Scientist: The target is an AraC family helix-turn-helix regulator from Mycobacteriales, or possibly one domain of it: MAGVAGAPVAVPFLHGRPGGLLRLQVPVARRTLWDDAIRSIETELTGRLAGYRQAALAHLTLLLIDLARLADDVVADLRRSGEPLLAEVFAVIDRRHAEPLSLRDVARELGMTPGHLTTVVRRRTGRTVGEWIMERRMAEARGLLADTDLPVSEVARRVGVGDPGYFSRLFGRIHGASPRQWRELSRL

The starting design is a 65-residue minibinder: DRRRERRRRIRLTMYRALRQAARFFAARGDPETARAYANLALGLAFYPDDDDYYVVVLFDSPVDR

Where do they meet?

Colleague: The binder's first helix lies against the target's Ile38, Leu60 and Trp182, and its second strand pairs with the target's backbone at Leu22, Leu24 and Val26. All structures and binding effects here come from calculation, with nothing measured. Each candidate is compared with the template, the best design so far.

Scientist: What do the binder swaps Y15F+D64E do?

Colleague: Predicted binding is unchanged. Phe15, in the first helix, keeps tyrosine's contacts with the target's Trp182 and Ser186 and adds Arg142 and Ala146. Loop position 64 has no lasting partner either way. The starting design remains the template.

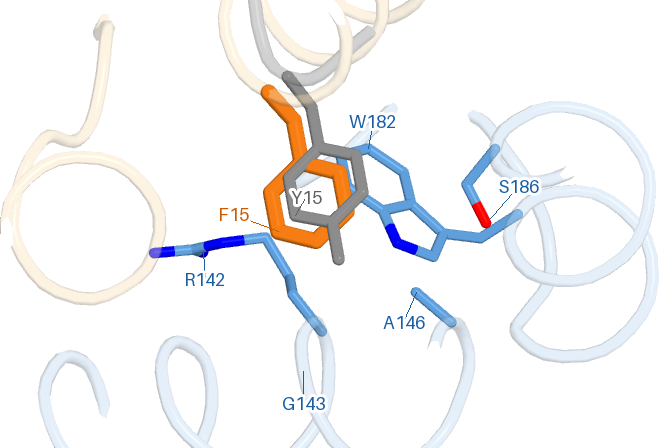
Y15F beside the target's Arg142, Ala146, Trp182 and Ser186, with the old side chain gray, the new one orange and target residues blue. Each close-up shows one of several predicted models, with close polar atoms joined by dashes; the text follows the consensus of the predictions, so the two can differ.

Scientist: And R7E+D52W?

Colleague: They are expected to make no real difference. Glu7, in the first helix, gains a salt bridge to the target's Arg127. Loop residue 52 trades its salt bridge to Arg23 and hydrogen bond to Gln25 for packing against Arg31. Gains and losses may cancel.

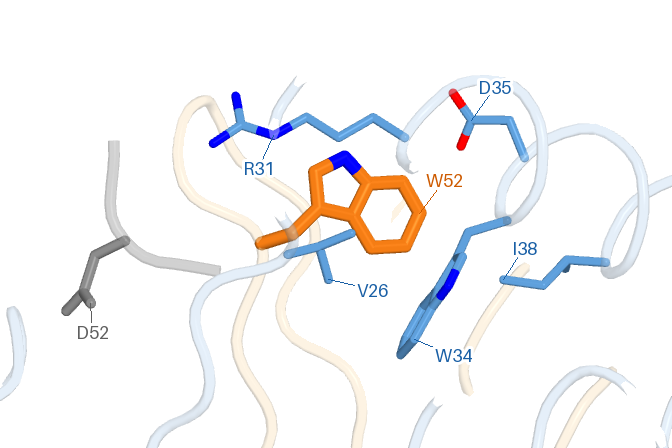
D52W near the target's Arg31, Trp34 and Asp35, with the old binder laid onto the new pose.

Scientist: How about L18R+V57K?

Colleague: That pair is predicted to impair binding. Helix residue 18 nearly loses the target's Leu60. On the strand, Val57 nestles against the target's Phe13 and Leu22 and pairs with the Leu22 backbone; lysine abandons these for Leu21, Trp132 and a salt bridge to Glu135. Both swaps put charge into hydrophobic places, so either could be responsible.

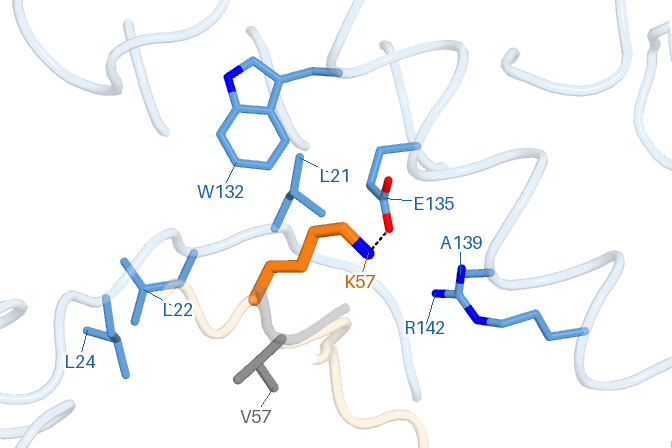
V57K with the target's Leu21, Leu22, Trp132 and Glu135.

Scientist: What happens with Y53I+Y54P, on the same strand?

Colleague: Predicted binding is sharply reduced. Ile53 reaches the target's Trp34 and Ile38, but tyrosine's backbone pairing with Val26 and hydrogen bond to Asp35 disappear. Pro54 lets go of Arg23 and Gln25, and the pose shifts. Proline lacks a backbone NH and suits strands poorly, so disturbed pairing is a plausible cause.

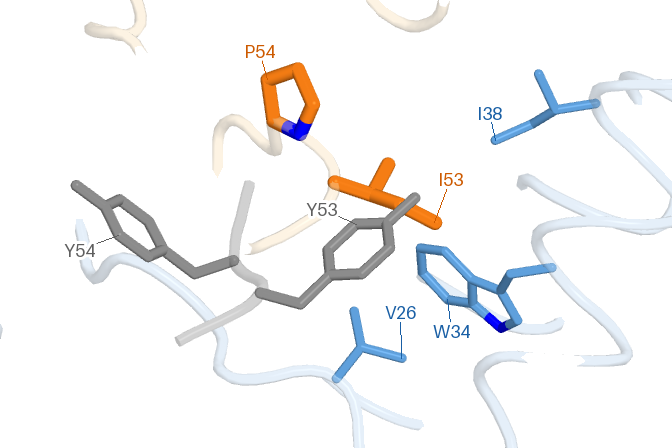
Y53I+Y54P near the target's Val26, Trp34 and Ile38, with the old binder laid onto the new pose.

Scientist: What about R8P+N39S?

Colleague: Predicted binding holds steady. Pro8 loses arginine's hydrogen bond to the target's Gly176 backbone but still rests on His175 and Gly176, and now on Ile174. Position 39, in the second helix, only grazes the target's Leu14 either way. That hydrogen bond seems dispensable here.

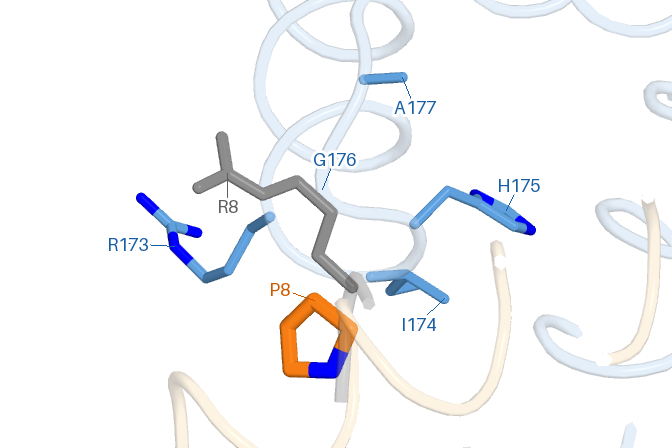
R8P beside the target's Ile174, His175 and Gly176.

Scientist: And R4K+R65E, near the chain's ends?

Colleague: They are expected neither to help nor to hurt. Arg4 only brushes the target's Gly176, lysine has no stable partner, and position 65 has none before or after. There seems little to lose at either spot.

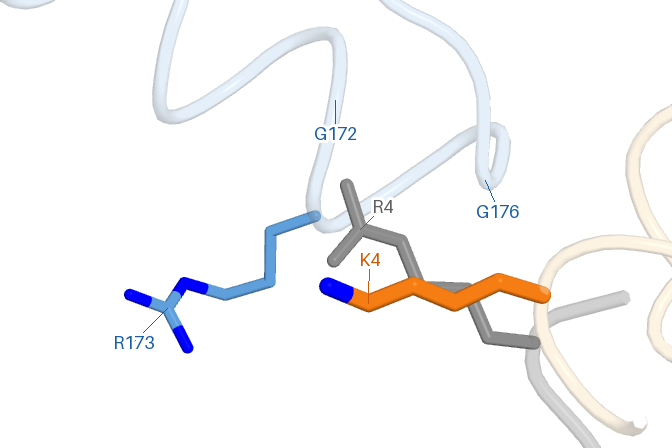
R4K near the target's Gly172, Arg173 and Gly176.

Scientist: What does R19K+A21L do in the first helix?

Colleague: It is expected to hurt binding. Lys19 keeps the charge but loses the salt bridge to the target's Asp147, perhaps because it is shorter than arginine. Leu21 presses on the target's Leu57 and Leu60, while the binder's Phe25 and Tyr37 come away from them. Crowding or the missing bridge could explain the result.

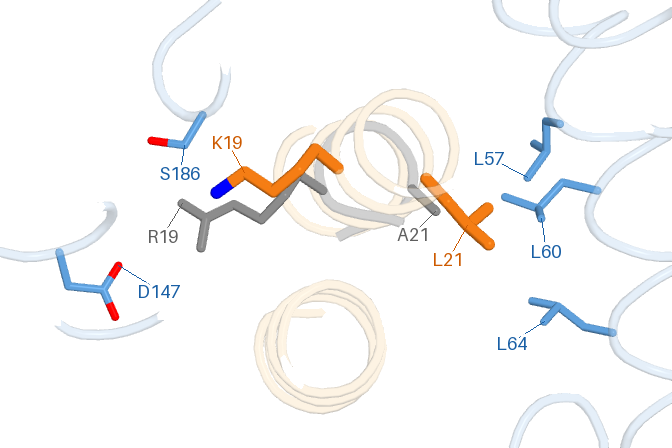
R19K+A21L with the target's Leu57, Leu60 and Asp147.

Scientist: How does R4I+F59R fare?

Colleague: Predicted binding stays about level. Ile4 makes no lasting contact. On the second strand, position 59 goes from skimming the target's Gly19, Gly20 and Asp94 to pairing with the Gly20 backbone, an interaction that needs no particular side chain. The template stands.

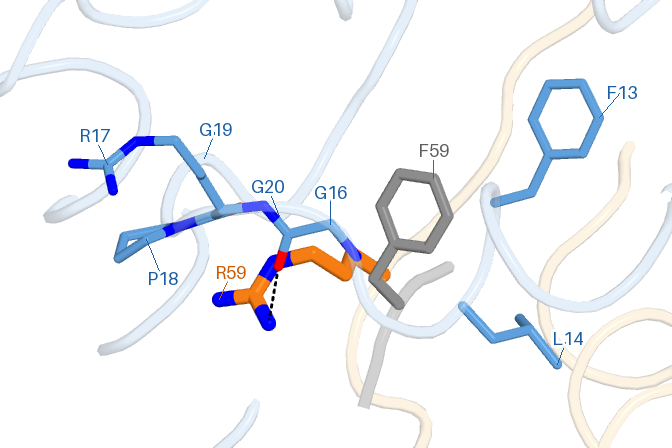
F59R beside the target's Pro18, Gly19 and Gly20.

Scientist: And A17I+Y54L?

Colleague: These are predicted to impair binding severely. Ala17 sits against the target's Leu60, and Tyr54 against Arg23 and Gln25, but the candidate has no reliable pose, so its contacts can't explain the result. Isoleucine might be too bulky for the helix face, or leucine a poor match for polar neighbours.

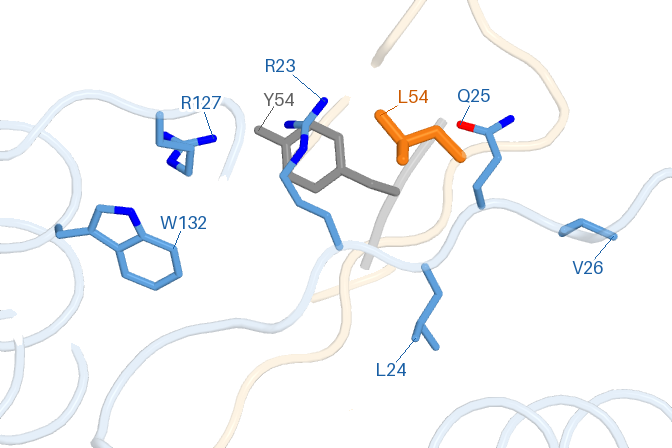
Y54L near the target's Arg23, Leu24 and Gln25.

Scientist: What about M14Y+Y54D?

Colleague: Predicted binding is greatly reduced. Asp54 forms a salt bridge to the target's Arg23 and a hydrogen bond to Gln25. Helix residue 14 keeps Leu63 but leaves Ile38 for Leu60 and Leu64, and the pose shifts. A rigid ring may fit this hydrophobic patch less well than flexible methionine, though neither swap is tested alone.

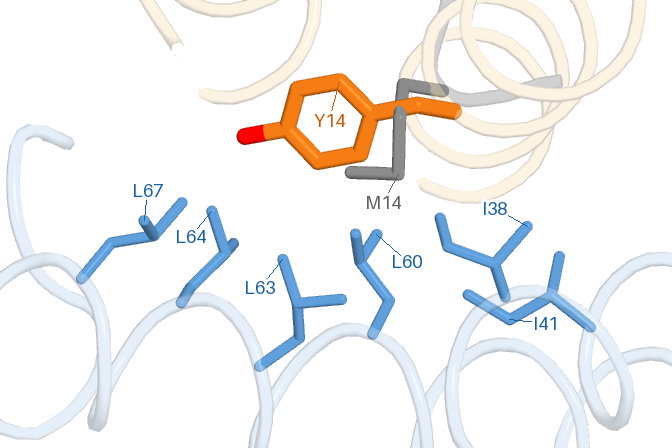
M14Y among the target's Ile38, Leu60, Leu63 and Leu64.

Scientist: Does R8Q+D50Y change anything?

Colleague: Predicted binding is essentially unchanged. Gln8 stays on the target's His175 and Gly176, moving its hydrogen bond to the Arg173 backbone. Loop residue 50 exchanges a hydrogen bond with Arg31 for packing on Ile38, which the binder's Met14 loses. It looks like an even trade.

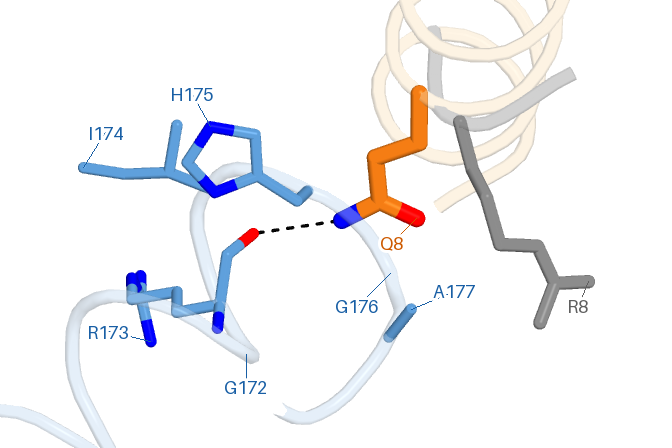
R8Q beside the target's Arg173, His175 and Gly176.

Scientist: How about L12I+Y54E?

Colleague: This candidate is predicted to improve binding, and it becomes the template. Glu54 retains tyrosine's packing on the target's Arg23 and Gln25 and adds a salt bridge to Arg23. In the first helix, Ile12 touches Trp182 and Leu185 more lightly than leucine.

Scientist: Doesn't aspartate make that bridge too?

Colleague: Yes, so a bridge alone guarantees nothing. Glutamate's extra length may allow both packing and charge pairing, but the accompanying swaps differ, and Ile12 could contribute.

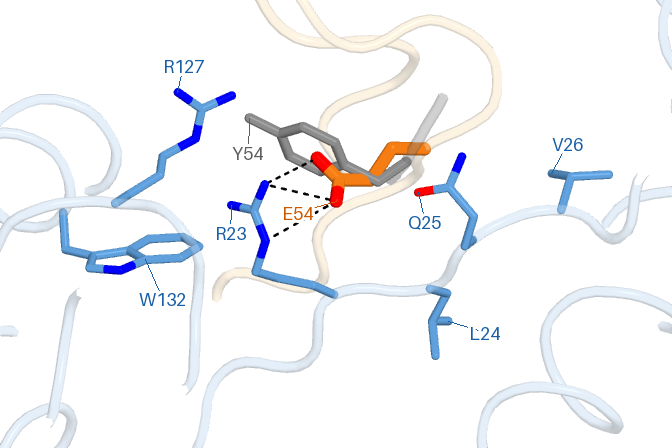
Y54E with the target's Arg23, Gln25 and Arg127.

Scientist: What does Y15F+D52T do on that template?

Colleague: Predicted binding is improved, and both swaps carry forward. Phe15 loses a hydrogen bond to the target's Arg142 backbone but adds Ala146 to its packing. Thr52 only skims Gln25 and Arg31. The pose shifts, and the binder's Arg4 and Arg7 gain hydrogen bonds to the target's backbone at Gly172 and Ile174. Since Y15F+D64E leaves the starting design's predicted binding unchanged, the gain may depend on Thr52 or the new background.

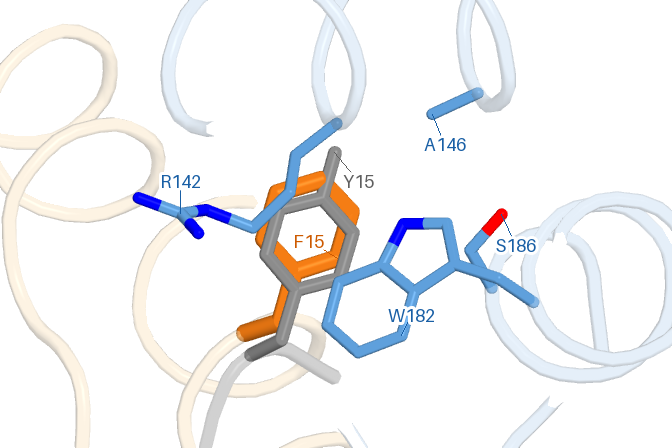
Y15F among the target's Arg142, Ala146, Trp182 and Ser186.

Scientist: And R8E+F15W?

Colleague: The pair is expected to hurt binding badly. Trp15 keeps the target's Ala146 and Ser186 but loses Arg142 and Trp182, suggesting that the larger ring fits poorly. Glu8 stays by Gly176, trading Ala177 for His175, while the binder's Arg4 and Arg7 lose their new hydrogen bonds. Position 8 accepts proline and glutamine in the starting design, but a negative charge could be another matter.

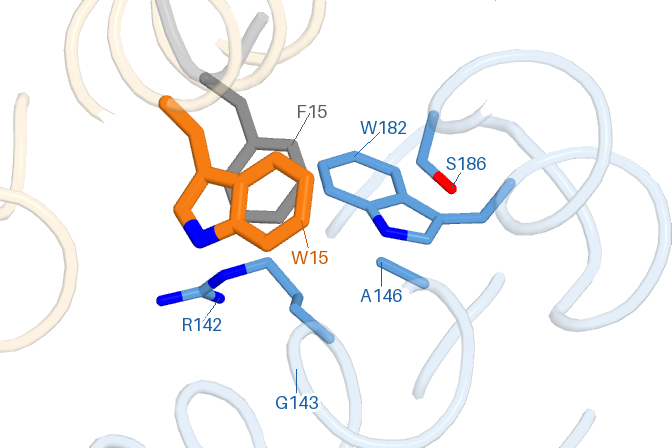
F15W with the target's Arg142, Ala146, Trp182 and Ser186.

Scientist: What about R11N+I12V, in the first helix?

Colleague: They are expected to help binding, so both join the template. Arg11 lies close to the target's Arg142, and neutral asparagine removes that like-charge pairing while staying on Trp182, though it gives up Ile174 and His175. The smaller Val12 leaves Ser186 but still meets Trp182 and Leu185. Less repulsion is a plausible reason, as is an easier fit.

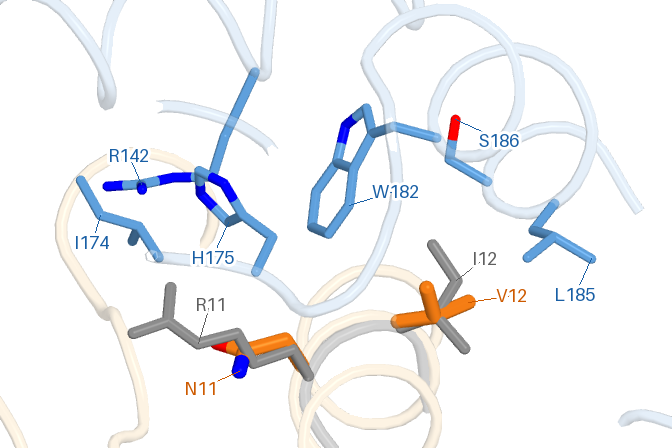
R11N+I12V beside the target's Arg142, Trp182 and Leu185.

Scientist: Which design comes out best overall?

Colleague: That one, which carries R11N+L12V+Y15F+D52T+Y54E relative to the start. Its predicted binding is greatly improved, and its interface is modelled with confidence: DRRRERRRRINVTMFRALRQAARFFAARGDPETARAYANLALGLAFYPDDDTYEVVVLFDSPVDR

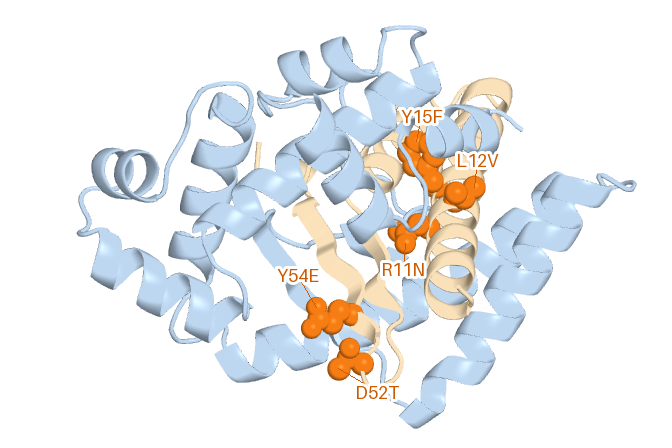
The whole final complex, with the target pale blue, the binder pale orange and side chains that differ from the start as orange spheres.

Scientist: So what does this target want from a binder?

Colleague: The predictions favor a closely fitting helix together with a paired strand. On the helix, they favor the binder's Met14, Ala17 and Leu18 against the target's hydrophobic Ile38, Leu60 and Leu63, and Arg19 opposite Asp147. Around the target's Trp182, they favor a neutral residue at 11, a compact hydrophobic one at 12 and phenylalanine at 15.

On the strand, they favor the binder's Tyr53, Val55 and Val57 pairing with the target's Val26, Leu24 and Leu22, with glutamate at 54 reaching Arg23 and Arg127. Candidates with charge at 18 and 57, proline in the strand, or larger side chains at 14, 15, 17 or 21 have reduced predicted binding. Every swap comes with a partner, so these are patterns to be wary of, with the blame for any single residue unsettled.